# Mutating a minibinder against a PTS EIIB domain

Our target was a PTS EIIB type-4 domain-containing protein from Enterococcus.

Target sequence: MGNIKLVRIDSRLIHGQVITKWIPITGSKTVIIIDDELYKDDFMGQIYASAAPKGVKCSILSVNEAIKRLQEDRLSEGNTMILFQDIENCYQAFKKGFTFNDLQLGELPKKGERINVFKAISFDLSEALKLKEISDSGVDVVLQPVPELSKTKLEKVLKQFKL

Starting minibinder: PDSDYPKRVIKAFRILVEIFEDHLEYQKDGPGFNIDKFKSMLDFLFGYYDEIAASGYKDEFLEELKELKAELESLLERLEKQ

Here is the predicted structure of the unmutated complex.
Amino acid sequence: MGNIKLVRIDSRLIHGQVITKWIPITGSKTVIIIDDELYKDDFMGQIYASAAPKGVKCSILSVNEAIKRLQEDRLSEGNTMILFQDIENCYQAFKKGFTFNDLQLGELPKKGERINVFKAISFDLSEALKLKEISDSGVDVVLQPVPELSKTKLEKVLKQFKL
Amino acid sequence: PDSDYPKRVIKAFRILVEIFEDHLEYQKDGPGFNIDKFKSMLDFLFGYYDEIAASGYKDEFLEELKELKAELESLLERLEKQ
């Protein structure tokens, strides 16, 4: 049995900041990427999972498999980090019953109708509403692209959407 | 499935190069680089060579290979110093 130390949304999944900062800070032994599309695509899934450094196990799970393991108390193994590639993936997991107490927003690039709300973090109104629903359920949602920056509460940036 | 495989392999190759560069740039501050996993992923990508050559993406693949060769040589040099 392990402990979930971080649930993060990061468009690059496992990359330099995760490798050098977040994995060491959390003492993560395991990284779990929850992503239905990568779960189905063994080819791309293997490429993304290969970013895990030596001594860190990376698994890619579907939302349904992640929920099943959570309910059976076998999702985490040692200190565990959960990664979602985007807000939509996290929201779909949330709506299907994947539970977590905290959510950290990392890098999300500006594209489409997204607004840059804080540093390297951008999202649009539709994404803001999904994050608000997650936050309203009791999840502590913060923006923190790098550990050197103070956490910014979601409510502070939702003002940009008049939420 | 006509041109999708070669394009996906080229994209995967670029992602792998970025992962390698991230490890080189940040390795002193974090967990060590997993050379065995990296080599395994190279073998996996090379398994698609014949398909890429038939697709008309051979030149793009060879350019990525040249970049990877240079990065691999740099990595091996660093690892020999450790």
């Amino acid at each position: 049995m392990g402990n979930i130390k971080l649930v993060r949304i990061d468009s690059r999944l496992i990359h330099g900041q995760v490798i050098t900062k977040w994995i060491p800070i959390t003492g993560s032994k395991t990284v779990i990427i929850i992503d239905d599309e990568l779960y189905k695509d063994d080819f791309m899934g293997q490429i993304y999972a290969s970013a895990a450094p030596k001594g860190v196990k990376c698994s890619i799970l579907s939302v349904n498999e992640a929920i099943k393991r959570l309910q059976e108390d076998r999702l985490s193994e040692g200190n565990t980090m959960i990664l979602f590639q985007d807000i939509e993936n996290c929201y779909q997991a949330f709506k299907k019953g994947f539970t977590f107490n905290d959510l950290q927003l990392g890098e999300l690039p500006k594209k489409g109708e997204r607004i840059n709300v804080f540093k390297a973090i951008s999202f649009d109104l539709s994404e803001a509403l999904k994050l608000k629903e997650i936050s309203d359920s009791g999840v502590d949602v913060v923006l923190q692209p790098v550990p050197e920056l103070s956490k910014t509460k979601l409510e502070k940036v939702l003002k940009q959407f008049k939420l | 499935p006509d041109s999708d495989y070669p394009k996906r392999v080229i994209k995967a190759f670029r992602i792998l190069v970025e992962i390698f560069e991230d490890h080189l740039e940040y390795q002193k501050d974090g967990p060590g680089f997993n050379i065995d996993k990296f080599k395994s992923m190279l073998d996996f990508l090379f398994g698609y060579y014949d398909e890429i050559a038939a697709s008309g993406y051979k030149d793009e693949f060879l350019e990525e290979l040249k970049e990877l060769k240079a990065e691999l040589e740099s990595l091996l040099e660093r690892l020999e110093k450790q």

Every structure and binding outcome here was computed rather than measured.

## Round 1: R8H

We began in the binder's first helix, where R8 formed a salt bridge with target D41. With R8H, the predicted grip on the target loosened. The model could no longer place the binder with confidence, so there were no contacts to interpret. Histidine is shorter than arginine and usually neutral, so losing the charge pair may have mattered.

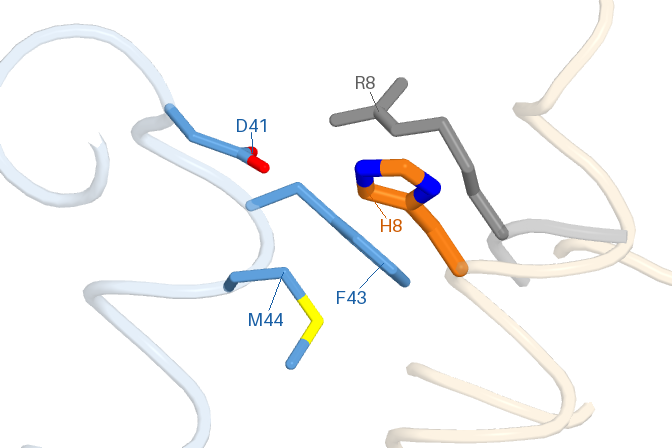
R8H near target D41, F43 and M44, with the old side chain in gray, the new one in orange and target residues in blue. Here and below, any dashes link polar atoms that lie close in one sampled model; the text counts only contacts that most of the models share.

## Round 2: K37M

Next came K37M in the second helix, where the lysine rested against target S50. Judged against the baseline, still our starting design, the predicted hold was looser. Again, no reliable bound arrangement emerged. Methionine keeps lysine's length but drops its charge, perhaps a poor trade beside a polar serine.

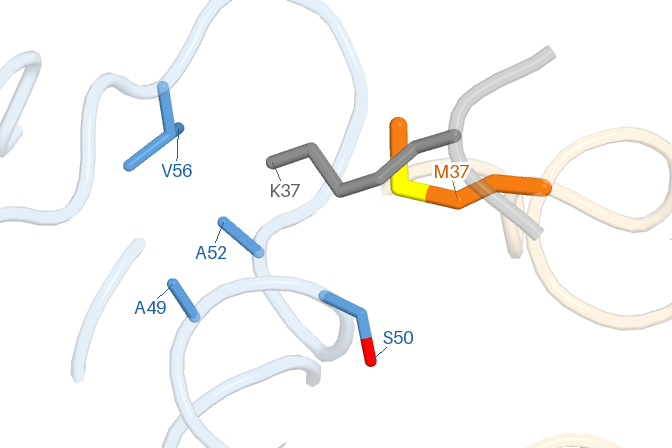
K37M near target A49, S50 and A52.

## Round 3: Y48K

Farther along that helix, binder Y48 leaned on target F43. Swapped into the baseline, Y48K boosted predicted binding, and we carried it forward. The lysine only grazed F43, so the contacts don't explain the gain. A flexible, charged side chain may simply have suited this spot better than a bulky ring.

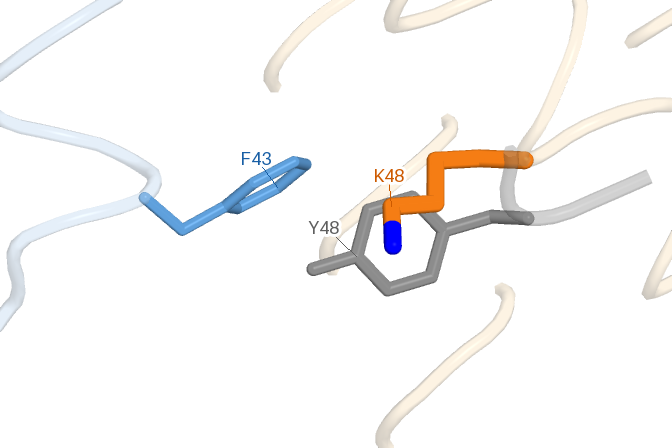
Y48K beside target F43.

## Round 4: R8V

We returned to binder R8 and its salt bridge with target D41. R8V was worth a look, because it impaired predicted binding. The valine nestled against target F43 and M44, and binder K48 also settled against F43. Those nonpolar contacts apparently could not make up for leaving D41 without its partner.

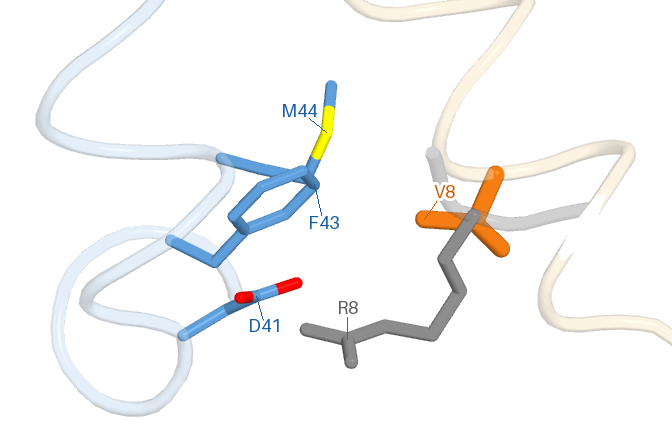
R8V near target D41, F43 and M44.

## Round 5: R8H and F44Y

Here R8H came paired with F44Y in the second helix. The old arginine had bridged to target D41, and the phenylalanine had touched target F43. The predicted grip tightened, and both mutations joined the baseline.

H8 hydrogen-bonded to D41 while lying against F43, and Y44 kept its own F43 contact. Binder A12 and I15 picked up contact with target M44, and binder I19 with target I47. Histidine plausibly served both a polar and an aromatic neighbor. But remember that R8H lost ground in round 1, without Y44 or K48. Its effect seemed to depend on context, and neither mutation could take sole credit.

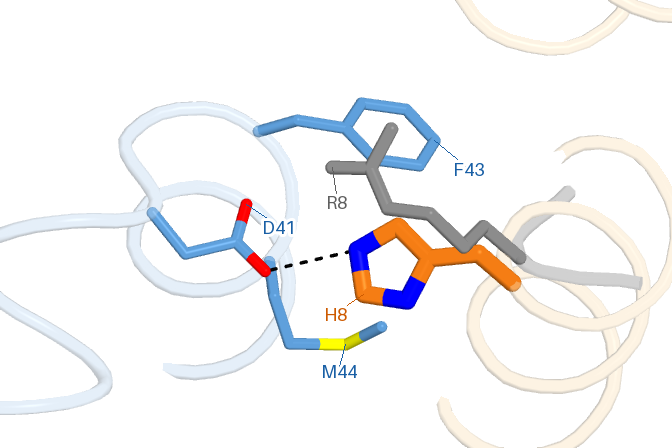
R8H near target D41, F43 and M44.

## Round 6: Y26I

Late in the first helix, binder Y26 covered target G16 and T20. Against the baseline, the predicted hold of Y26I was neither firmer nor looser, and we kept the tyrosine. Isoleucine preserved both contacts and also reached target I19, suggesting that nonpolar bulk could do this job without a ring.

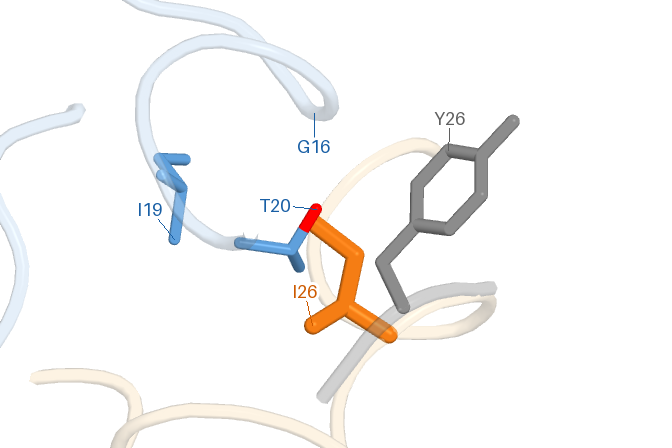
Y26I near target G16, I19 and T20.

## Round 7: P31V

In the loop between the helices, binder P31 sat against target I19, P24 and P53. Swapped into the baseline, P31V severely impaired predicted binding. The valine found no lasting contact. Binder E18 and I19 gained contact with target H15, while binder I15 lost target M44 and binder Y26 lost target G16. Proline restricts the backbone, so removing it may have reshaped the loop and shifted the neighboring helix.

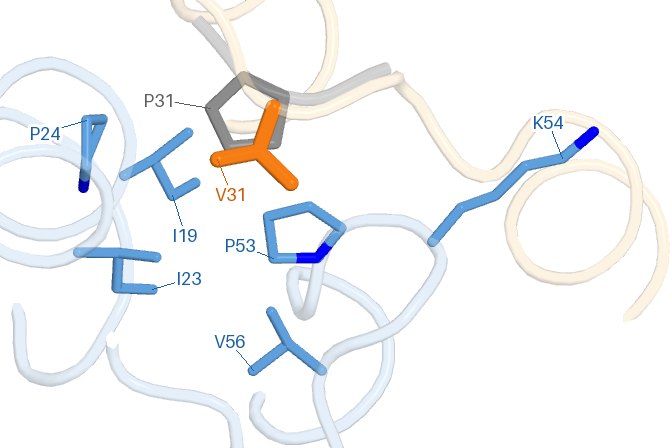
P31V near target I19, P24, P53 and K54.

## Round 8: D29R

Just before that loop, binder D29 touched target T20. D29R was worth a look, because it reversed a charge without appreciably moving predicted binding. The arginine made no consistent contact with the target, so the original one probably contributed little. The baseline kept D29.

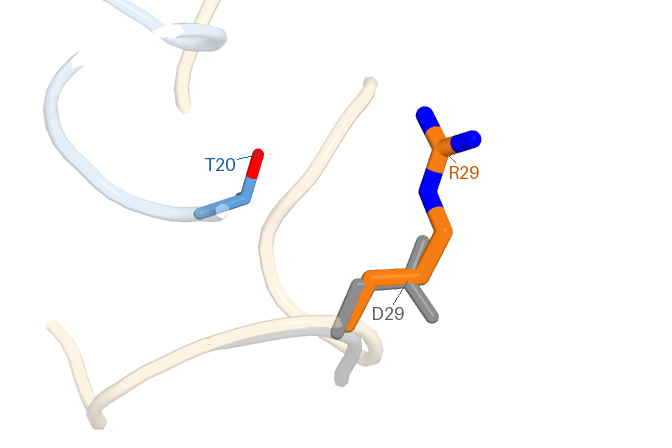
D29R beside target T20.

## Round 9: Y44E

What about binder Y44, lying against target F43? With Y44E, the predicted grip neither tightened nor loosened, and the tyrosine stayed. Glutamate only brushed target F43 and Q46. An aromatic ring here was apparently dispensable in this baseline, which cautioned us against crediting round 5 to tyrosine packing.

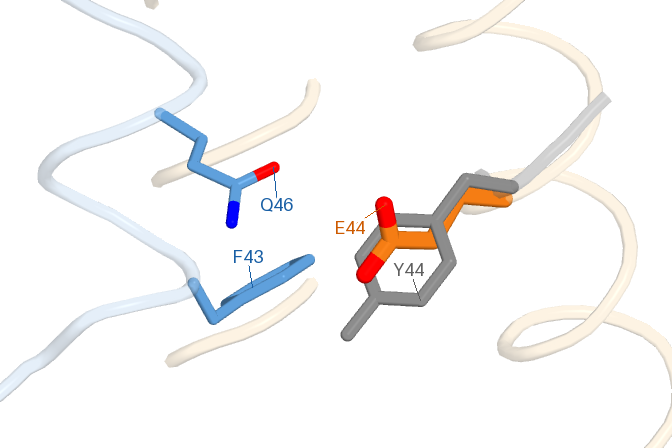
Y44E near target F43 and Q46.

## Round 10: A12G

In the first helix, binder A12 faced target F43, M44 and I47. Judged against the baseline, the predicted hold of A12G was firmer, and we adopted it. Glycine made only faint contact with those same residues. It usually destabilizes a helix, and the contacts don't explain the gain. Possibly, removing the methyl group eased crowding against this hydrophobic patch.

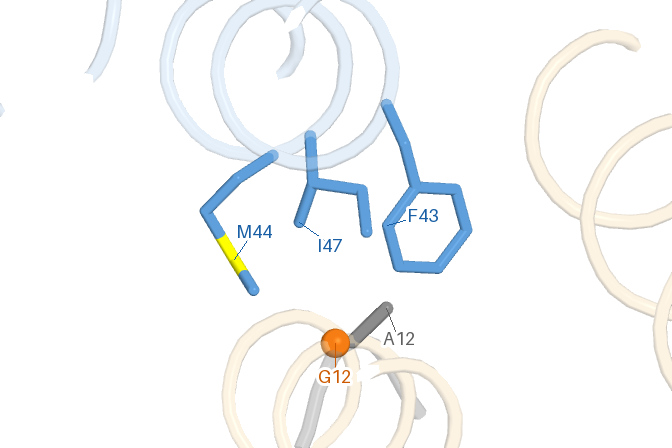
A12G facing target F43, M44 and I47.

## Round 11: D22L and Y26H

Both mutations fell in the first helix. Binder D22 had formed a salt bridge with target R12, touched H15 and hydrogen-bonded to the backbone of G16. Binder Y26 had covered target G16 and T20. Swapped into the baseline, the pair sharply impaired predicted binding.

L22 merely rested against G16, and H26 retained only T20. Contacts shifted elsewhere too: binder H8 lost target F43, binder I19 lost target I47, and binder N34 lost target K54. Leucine can form neither of aspartate's polar interactions, making it a natural suspect, but neither mutation was tested alone.

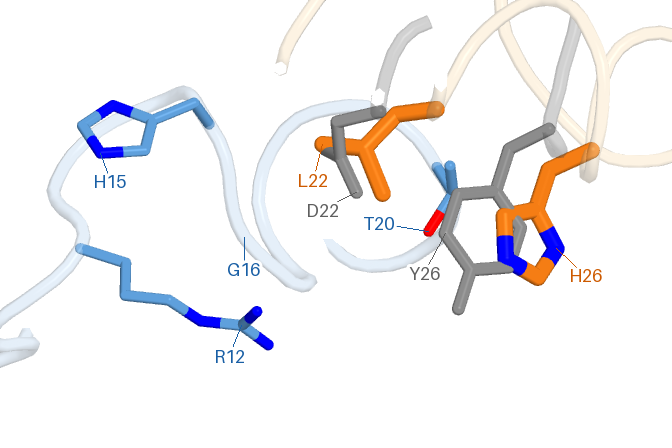
D22L and Y26H near target R12, H15, G16 and T20.

## Round 12: H8N

Binder H8 had been hydrogen-bonding to target D41 and leaning on F43. H8N was worth a look, because it weakened predicted binding despite keeping a polar side chain. Asparagine only skimmed target D41, F43 and M44. Together with the valine result, this suggested that position 8 needed a real polar interaction with D41, and that polarity alone was not enough.

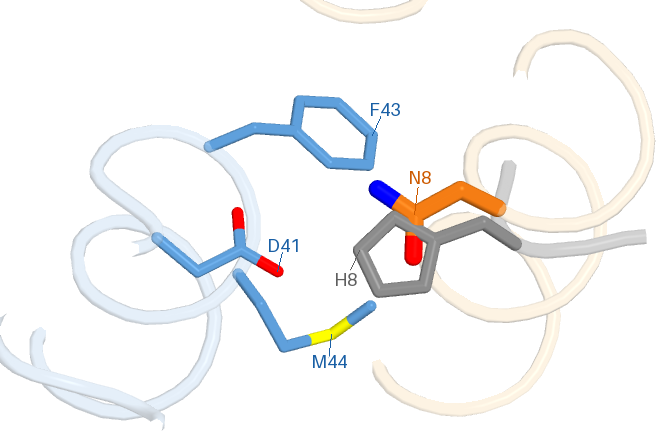
H8N near target D41, F43 and M44.

## Round 13: L16I and G32Y

Binder L16, in the first helix, touched target I47, while G32, in the loop, shared a backbone hydrogen bond with target K54. With L16I and G32Y together, the predicted grip loosened dramatically.

I16 still met I47, but binder L45 lost its contact there. Y32 lay against target P53 and K54 without the backbone bond. The large ring may have distorted the loop, or isoleucine's branching may have disturbed helix packing. We could not separate the two.

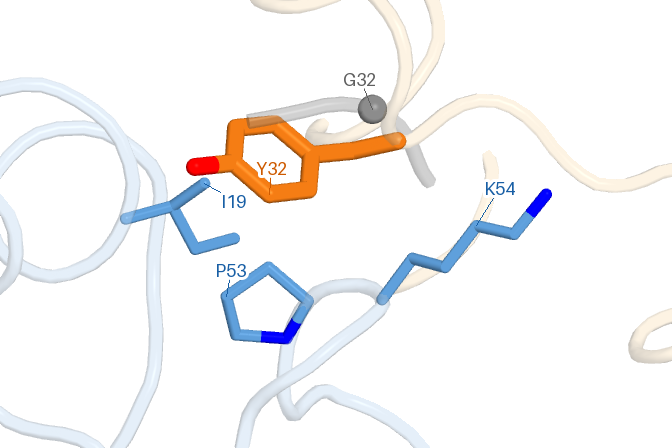
G32Y near target I19, P53 and K54.

## Round 14: L16F and G32N

The same positions then changed to L16F and G32N, again starting from leucine against target I47 and glycine bonded to the target K54 backbone. Judged against the baseline, the predicted hold was firmer, and both mutations were kept.

F16 maintained the I47 contact and N32 preserved the backbone bond, although binder M41 lost touch with target S50. Asparagine readily adopts backbone shapes otherwise typical of glycine, and phenylalanine may have filled the space beside I47 better. Either or both could have supplied the gain.

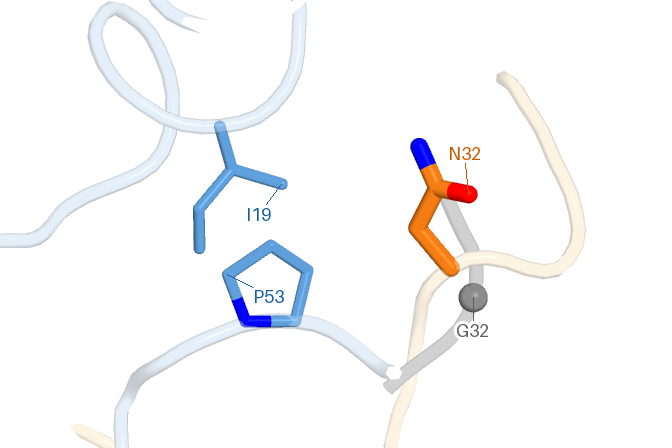
G32N near target I19 and P53.

## Round 15: H23D and L45V

Binder H23, in the first helix, touched target I19 and A51 and hydrogen-bonded to the A51 backbone. Binder L45, in the second, rested on target F43. Swapped into the baseline, H23D and L45V greatly impaired predicted binding.

D23 made no sustained contact, and V45 met target I47 instead of F43. Binder H8 also lost F43, and binder Y26 lost target G16. Aspartate is ordinarily unable to donate a side-chain hydrogen bond, and valine has less reach than leucine, so either might have been responsible.

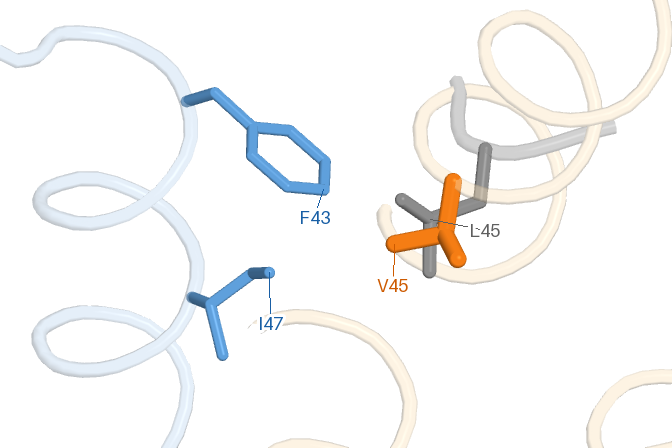
L45V near target F43 and I47.

## What the predictions favored

The best design came from round 14 and carried R8H, A12G, L16F, G32N, F44Y and Y48K. Its modelled interface was confident, and its predicted binding was far better than at the start.

Final sequence: PDSDYPKHVIKGFRIFVEIFEDHLEYQKDGPNFNIDKFKSMLDYLFGKYDEIAASGYKDEFLEELKELKAELESLLERLEKQ

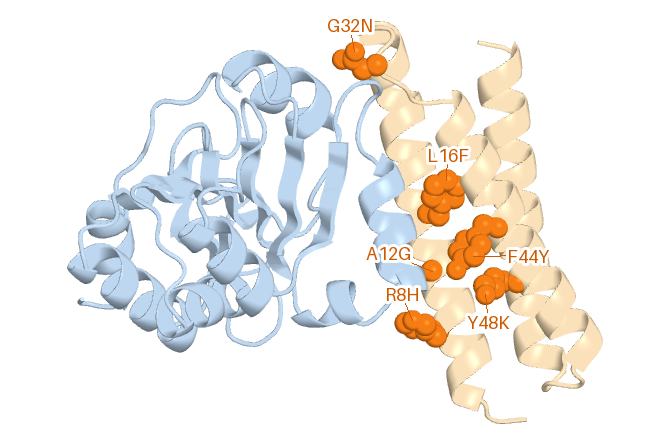
The final complex, with the target in pale blue, the binder in pale orange and side chains that differ from the start as orange spheres.

So what did this target want? The predictions favored nonpolar cover over its F43, M44, I47 and A51, supplied largely by binder V9, I15, F16, I19, M41 and L45. Within that surface, glycine did better than alanine at binder position 12. At its margin, lysine beat tyrosine at 48, and position 44 tolerated glutamate.

Around that patch, they favored specific polar partners: binder H8 for target D41, in the company of Y44 and K48; binder D22 for target R12 and the G16 backbone; and binder H23 for the target A51 backbone. Evidence for D22 and H23 came from paired mutations. The binder's loop did best with proline at 31 and a residue at 32 that preserved the backbone bond to target K54. Position 26 accepted tyrosine or isoleucine, and 29 accepted either charge.

Finally, the predictions argued against valine or asparagine at binder position 8, valine at 31 and methionine at 37. The steepest predicted losses all came in rounds that changed the loop or removed the polar anchors at 22 or 23.